The starting design was a nanobody directed at an antibiotic biosynthesis monooxygenase from Hyphomonadaceae, possibly a single domain of that protein.

Target sequence: MLHVYAKITPKPEHYEHAKSAVEAIVPATVKETGCARFEFFTDPNSTTLHLVETWTDQTALDAHYAQPYTKKVFAAYQDWLAKPPEVQTMTRLA

Starting nanobody: QVQLVESGGGLVQAGGSLRLSCAASGSISKDDDVGWYRQAPGKQRELVAAIVVEGFIFYADSVKGRFTLSRDNAKNTVYLQMNSLKPEDTAVYYCNVRLGGSYWGQGTQVTVSS

Here is the predicted structure of the unmutated complex.
Amino acid sequence: MLHVYAKITPKPEHYEHAKSAVEAIVPATVKETGCARFEFFTDPNSTTLHLVETWTDQTALDAHYAQPYTKKVFAAYQDWLAKPPEVQTMTRLA
Amino acid sequence: QVQLVESGGGLVQAGGSLRLSCAASGSISKDDDVGWYRQAPGKQRELVAAIVVEGFIFYADSVKGRFTLSRDNAKNTVYLQMNSLKPEDTAVYYCNVRLGGSYWGQGTQVTVSS
């Protein structure tokens, strides 16, 4: 299992755009082969967005990044984010 | 362990072009975050461009449309093509890889004369 955390920091004027773009792809993403978890969160002050994901392997994650709807989100994020998405893999400890 | 060596800096007139290279001594996988940062005298280090995931490159607003980041996995090298250079681009440019820890090169000076 491959565990991924992503932190998304929108420009303040684009927070709702950034949030809505990922919300729109959740239904399709959770149906992708190899998607075990794809959960989308905001912080208490509605300033940053967070994804907690689990994929069966790297091939499944790569297929997700190749989806047209995922590419569309990344393309829009070039204009909407204050800084690069922070994407990192995690190892389960418990 | 990864060692990073930047090259390709120099003096160039405004409107000119430079291509920076970042060579890695260890393997950089397609999943590694690789990026370029810069620091002008008296300023904080700032992001220029980064590979976030395979197929997505994020650019700072100040360089969009002028700079292009690319990677040659066969040569274990990341490039920054800098076009339409401005005096404001004058800085030391650093390569960075975020793989289990932050790895930085020594930096390469870029000076853009007006």
């Amino acid at each position: 299992m491959l565990h991924v955390y992503a932190k998304i920091t929108p420009k303040p004027e684009h927070y709702e755009h950034a949030k809505s773009a990922v919300e729109a792809i959740v239904p399709a993403t959770v149906k992708e082969t190899g998607c075990a978890r794809f959960e989308f969160f905001t912080d208490p002050n509605s300033t940053t967005l967070h994804l907690v994901e689990t994929w069966t392997d790297q091939t499944a994650l790569d297929a997700h990044y190749a989806q047209p709807y995922t590419k569309k989100v990344f393309a829009a994020y070039q204009d909407w984010l204050a800084k690069p998405p922070e994407v990192q893999t995690m190892t389960r400890l418990a | 362990q990864v060692q990073l060596v930047e090259s390709g800096g120099g003096l160039v007139q405004a409107g000119g072009s430079l291509r920076l290279s970042c060579a890695a001594s260890g393997s950089i996988s397609k999943d590694d975050d690789v990026g370029w940062y810069r620091q002008a005298p008296g300023k904080q280090r700032e992001l220029v461009a980064a590979i976030v995931v395979e197929g997505f490159i994020f650019y700072a607003d100040s360089v969009k449309g002028r700079f292009t980041l690319s990677r040659d996995n066969a040569k274990n090298t990341v490039y920054l093509q800098m076009n339409s250079l401005k005096p404001e681009d004058t800085a030391v440019y650093y390569c960075n890889v975020r793989l289990g820890g932050s790895y930085w090169g020594q930096g390469t000076q870029v000076t853009v004369s007006s």

Residues are numbered sequentially along each chain, without an antibody numbering scheme. All structures and changes in binding described here came from computation, not experiment.

The nanobody sat mainly on its CDR2 loop, where Val52, Val53, Phe56 and Phe58 covered a largely nonpolar target surface formed by Tyr65, Phe74, Gln78, Val87 and the loop from Leu81 to Pro85. In CDR1, Lys30 formed a salt bridge with target Asp62. From the framework, Leu47 rested on target Pro84, while Asp61 and Lys64 paired with target Lys11 and Asp79, respectively. This design was the first reference, the running best against which a trial was compared.

## Trial 1: positions 31, 33 and 58

Three binder mutations were combined: aspartate 31 to threonine, aspartate 33 to glycine and phenylalanine 58 to methionine. Asp31 had hydrogen-bonded to target Gln58, Asp33 had grazed Val87, and Phe58 had lain against Gln78, Leu81, Lys83 and Pro84. The variant scored below the reference and could not be placed reliably. Losing the aromatic ring may have mattered, but the effects could not be separated.

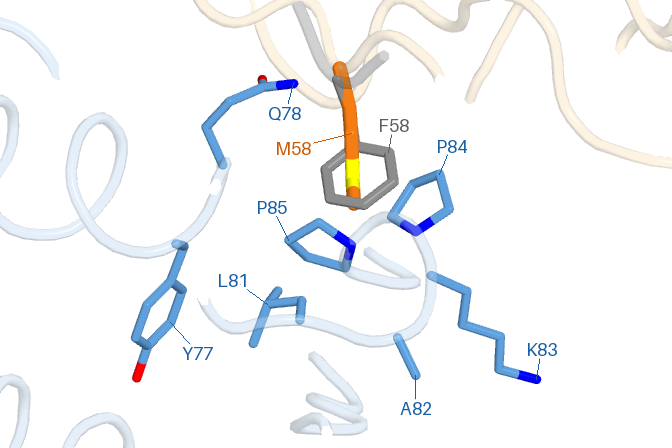
Phenylalanine 58 to methionine near target Leu81 to Pro85, with the old side chain gray, the new one orange and target residues blue. Throughout, dashed lines are the polar contacts of just the one model drawn; the description keeps to bonds found in a majority of the models.

## Trial 2: position 58

Binder phenylalanine 58, lying along the target loop, was changed to tyrosine alone. The modelled interaction got much weaker, and no dependable pose emerged. Tyrosine adds only a hydroxyl at the ring tip, so that group may have lacked room or a hydrogen-bonding partner.

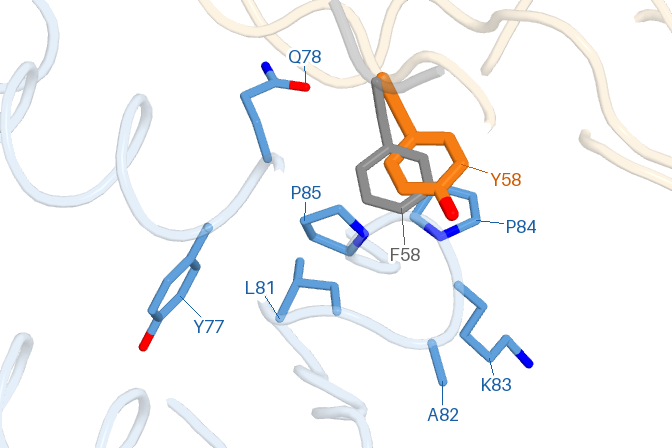
Phenylalanine 58 to tyrosine beside target Tyr77, Gln78 and Leu81 to Pro85.

## Trial 3: position 55

In CDR2, glycine 55, which had no consistent target contact, was mutated to valine. This was predicted to boost binding, and the variant became the reference. Val55 settled against target Tyr65 and Phe74, probably burying aromatic surface that glycine could not cover. Binder Phe56 also gained contact with target Tyr77, and Phe58 with Ala82, while Val53 left Phe74 and Tyr59 lost a backbone hydrogen bond to Gln78.

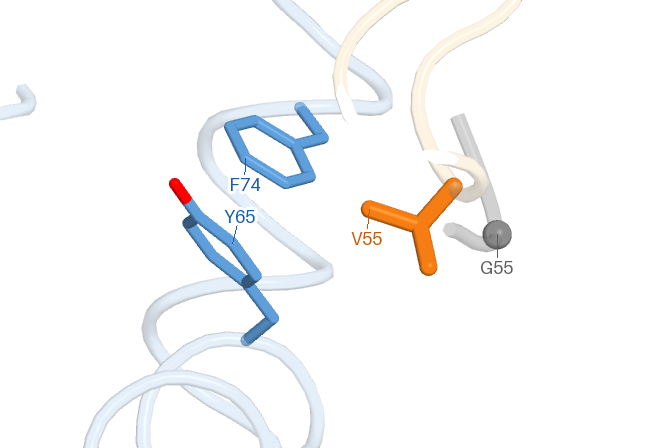
Glycine 55 to valine with target Tyr65 and Phe74.

## Trial 4: positions 53, 56 and 58

This trial changed binder valine 53 to tryptophan, phenylalanine 56 to tyrosine and phenylalanine 58 to methionine. Val53 had touched target Tyr65 and Val87; Phe56 had met Phe74, Tyr77, Gln78 and Pro85; and Phe58 had covered Leu81 to Pro84. The variant came out far behind in the prediction, with its placement uncertain. Reshaping so much of the nonpolar surface plausibly spoiled the fit, though no single mutation could be blamed.

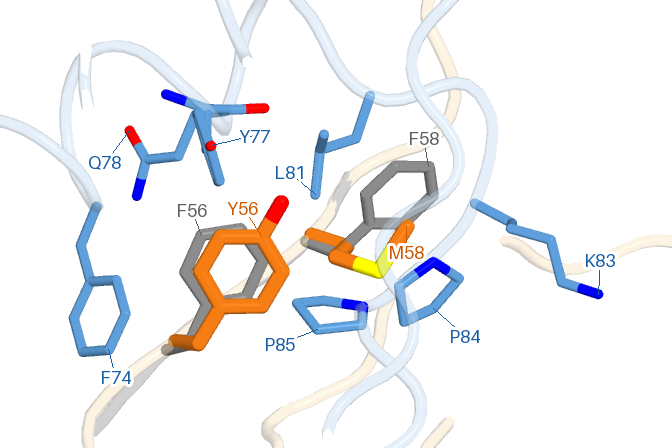
Phenylalanine 56 to tyrosine and phenylalanine 58 to methionine, laid onto the earlier pose near target Phe74, Tyr77 and Pro84.

## Trial 5: position 56

Binder phenylalanine 56, nestled among target Phe74, Tyr77, Gln78 and Pro85, was replaced with glutamine. The mutation was predicted to diminish binding greatly and left no trustworthy pose. A flexible, polar amide was probably a poor substitute for a flat hydrophobic ring among aromatic and proline neighbors.

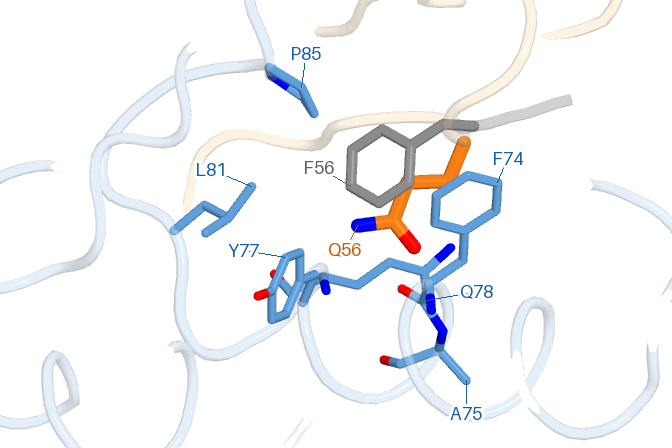
Phenylalanine 56 to glutamine, laid onto the earlier pose beside target Phe74, Tyr77 and Pro85.

## Trial 6: position 52

Valine 52 of CDR2, which only brushed target Pro84, Pro85 and Val87, was changed to leucine. The variant scored far below the reference, and its position on the target was unresolved. Such light contacts did not explain the loss, although a larger side chain may have crowded the interface or distorted CDR2.

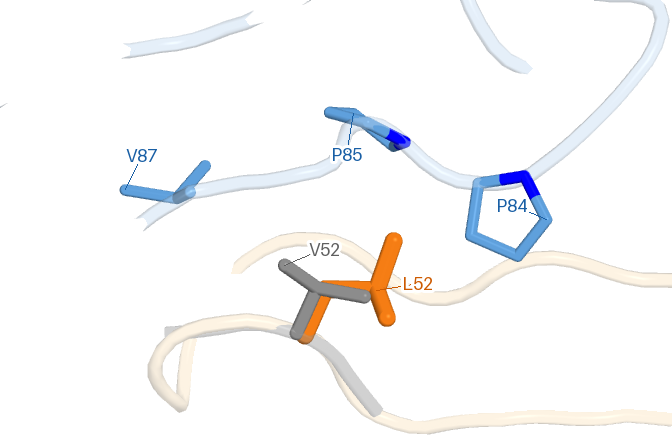
Valine 52 to leucine, laid onto the earlier pose near target Pro84, Pro85 and Val87.

## Trial 7: positions 52, 56 and 58

The binder mutations were valine 52 to isoleucine, phenylalanine 56 to histidine and phenylalanine 58 to tryptophan. The original residues had together spanned target Phe74, Tyr77, Gln78 and the Leu81 to Pro85 loop. The modelled interaction weakened sharply, without a reliable pose. Extra bulk at 52 and polarity at 56 were both plausible causes, but neither was isolated here.

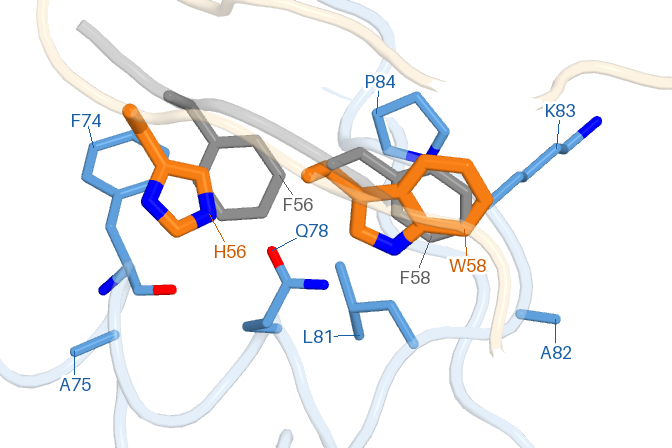
Phenylalanine 58 to tryptophan and phenylalanine 56 to histidine near target Phe74, Gln78 and Leu81 to Pro84.

## Trial 8: position 31

Aspartate 31 of CDR1, which no longer held a steady target contact in the reference, was mutated to arginine. The variant came out ahead in the prediction and was carried forward. Arg31 lay against target Gln58 and formed a salt bridge with Asp62. Its length and positive charge likely suited an acidic spot that aspartate would tend to repel.

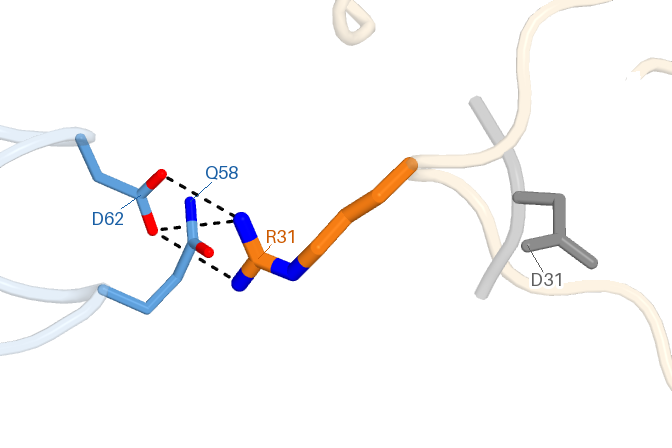
Aspartate 31 to arginine with target Gln58 and Asp62, the old binder laid onto the new pose.

## Trial 9: position 31

Binder arginine 31, engaged with target Gln58 and Asp62, was next changed to tyrosine. This scored below the reference, so arginine stayed. Tyr31 still met Gln58 and hydrogen-bonded to Asp62, suggesting that a neutral hydrogen bond was worth less here than a charge pair.

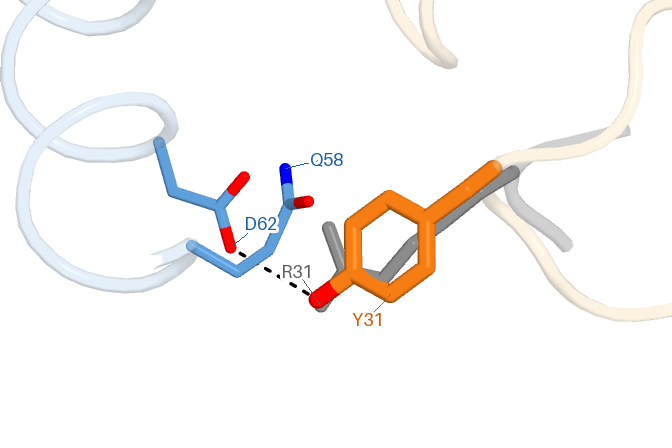
Arginine 31 to tyrosine beside target Gln58 and Asp62.

## Trial 10: positions 52, 56 and 58

Binder valine 52 to leucine was combined with phenylalanine 56 to isoleucine and phenylalanine 58 to methionine. Val52 had skimmed the target prolines, while the rings had covered the surface from Phe74 to Pro85. The set was predicted to diminish binding severely and gave no credible pose. Leu52 had already done this alone, so the cost of losing the rings remained unclear.

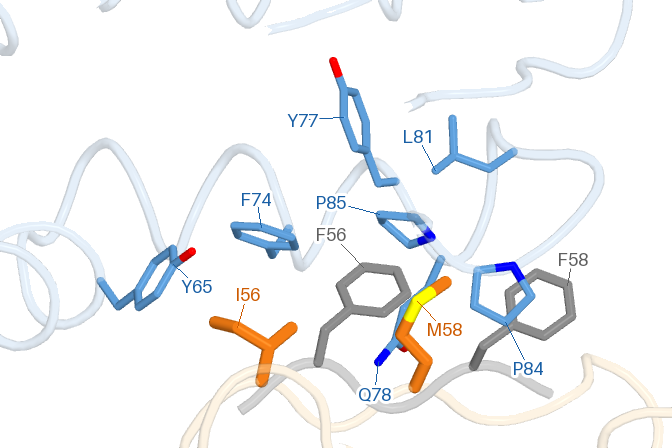
Phenylalanine 56 to isoleucine and phenylalanine 58 to methionine near target Phe74, Tyr77, Leu81 and Pro84.

## Trial 11: positions 55, 57 and 58

This trial changed binder valine 55 to threonine, isoleucine 57 to valine and phenylalanine 58 to tryptophan. Val55 had touched target Tyr65 and Phe74, Ile57 had made a backbone hydrogen bond to Gln78, and Phe58 had covered Leu81 to Pro84. The variant scored about level with the reference and was not kept.

Thr55 lost the aromatic contacts, while Val57 preserved the backbone bond. Trp58 lay on Ala82, Lys83 and Pro84 and hydrogen-bonded to the Leu81 backbone. Binder Val52 and Val53 also gained contact with target Pro84 and Phe74, respectively. These gains may have offset the loss at 55.

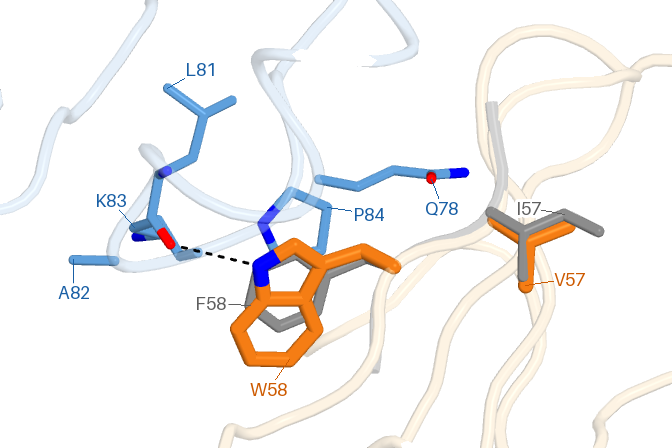
Phenylalanine 58 to tryptophan and isoleucine 57 to valine with target Gln78 and Leu81 to Pro84.

## Trial 12: positions 57, 58 and 98

Binder isoleucine 57 to threonine and phenylalanine 58 to tryptophan were joined by arginine 98 to lysine. Ile57 had bonded to target Gln78 and Phe58 had lined the target loop, while Arg98 in CDR3 had no lasting contact. The modelled interaction got stronger, and all three mutations entered the reference.

Thr57 kept the backbone bond, Lys98 made no steady contact, and Val52 settled onto target Pro84. Trp58 again covered Ala82 to Pro84 and bonded to the Leu81 backbone, this time with Val55 retained. Its ring NH, which phenylalanine lacks, offered a plausible explanation, but no variant tested tryptophan alone.

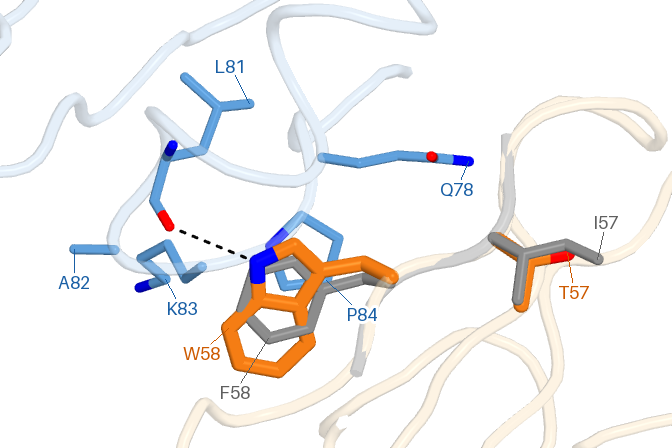
Phenylalanine 58 to tryptophan and isoleucine 57 to threonine with target Gln78 and Leu81 to Pro84.

## Trial 13: position 101

Glycine 101 in CDR3, which did not engage the target, was mutated to arginine. Predicted binding was essentially unchanged, and the reference stood. Arg101 found no partner either, consistent with a position outside the interface.

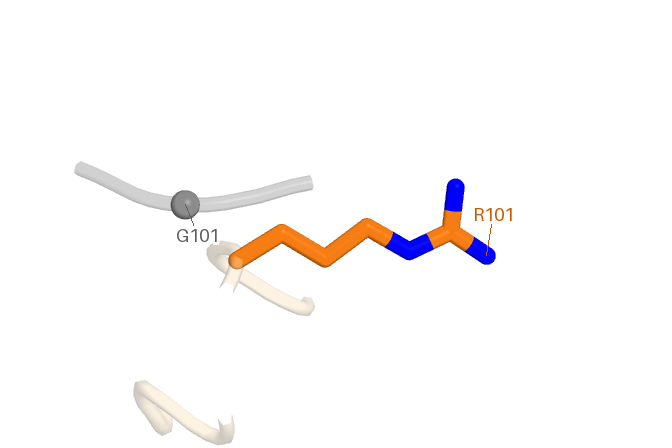
Glycine 101 to arginine, with no target residue close enough to be drawn.

## Trial 14: position 58

Binder tryptophan 58, bonded to target Leu81 and resting on Ala82 to Pro84, was changed to proline. The variant fell far behind in the prediction and could not be positioned with confidence. Proline removed both the broad ring and its hydrogen-bond donor, and may also have distorted the backbone.

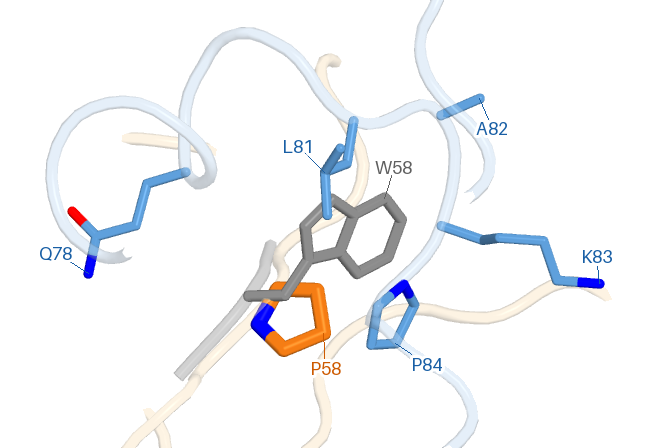
Tryptophan 58 to proline, laid onto the earlier pose beside target Gln78 and Leu81 to Pro84.

## Trial 15: position 33

Aspartate 33 of CDR1, without a steady target contact, was replaced with phenylalanine. The modelled interaction got weaker. Phe33 gained no contact, and binder Arg31 lost its hold on target Gln58 and Asp62, although Glu54 no longer sat close to Asp62. The bulky ring may have shifted CDR1 enough to break the salt bridge.

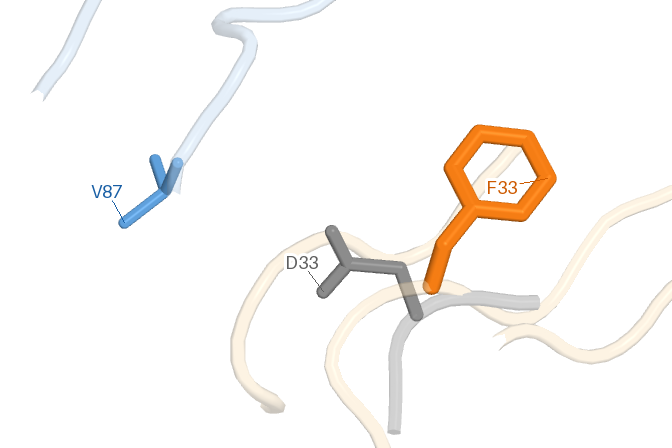
Aspartate 33 to phenylalanine near target Val87.

## Trial 16: positions 53, 54 and 100

The binder mutations were valine 53 to serine, glutamate 54 to glycine and glycine 100 to arginine. Val53 had touched target Tyr65 and Val87, Glu54 had sat near the like-charged Asp62, and Gly100 had no regular contact. The variant scored about the same as the reference and was not adopted.

Ser53 kept only Tyr65, and neither Gly54 nor Arg100 engaged the target. Binder Val52 shifted from Pro84 to Val87, and Phe56 reached Leu81. Relief of charge repulsion may have balanced the reduced packing at 53.

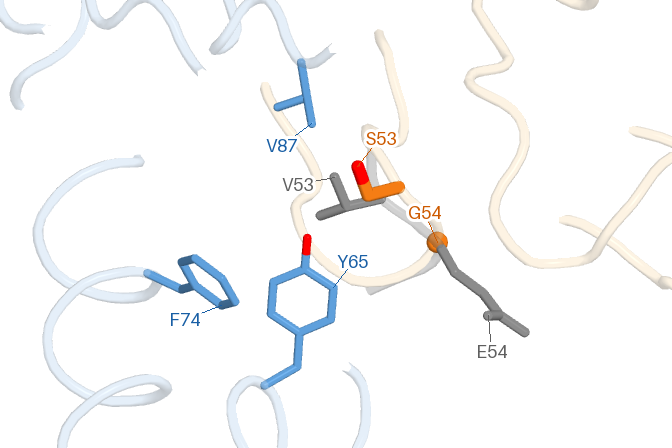
Valine 53 to serine and glutamate 54 to glycine near target Tyr65, Phe74 and Val87.

## The final design and the target's preferences

The best design came from trial 12 and differed from the start by Arg31, Val55, Thr57, Trp58 and Lys98. It scored far above the starting nanobody, and its interface was predicted with confidence.

Final nanobody: QVQLVESGGGLVQAGGSLRLSCAASGSISKRDDVGWYRQAPGKQRELVAAIVVEVFTWYADSVKGRFTLSRDNAKNTVYLQMNSLKPEDTAVYYCNVKLGGSYWGQGTQVTVSS

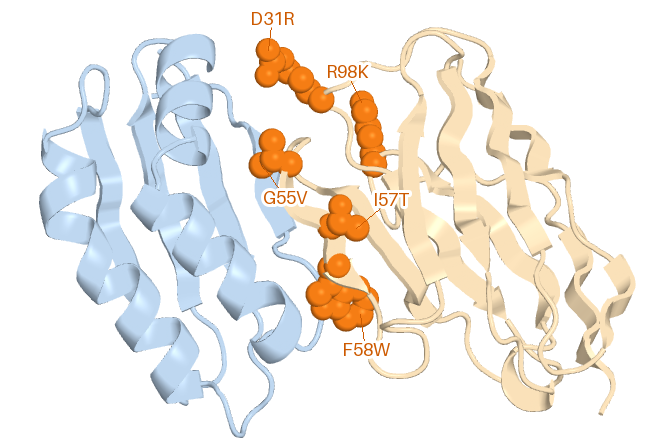
The whole final complex, with the target pale blue, the binder pale orange and side chains that differ from the start as orange spheres.

The predictions favored a closely fitted, mostly hydrophobic CDR2. That meant small valines at binder positions 52 and 55, the latter against target Tyr65 and Phe74, and phenylalanine at 56 among Phe74, Tyr77 and Pro85. Position 58 suited phenylalanine or tryptophan along the target loop, with tryptophan also bonding to the Leu81 backbone. Position 57 bonded through its backbone and accepted several side chains. At the edges, the predictions favored positively charged Arg31 opposite target Asp62, and the framework kept its salt bridges to target Lys11 and Asp79.

The predictions argued against leucine at binder position 52, glutamine at 56, tyrosine or proline at 58, and a bulky ring at 33. Adding positive charge to CDR3, which made no steady contact with the target, brought no evident predicted benefit.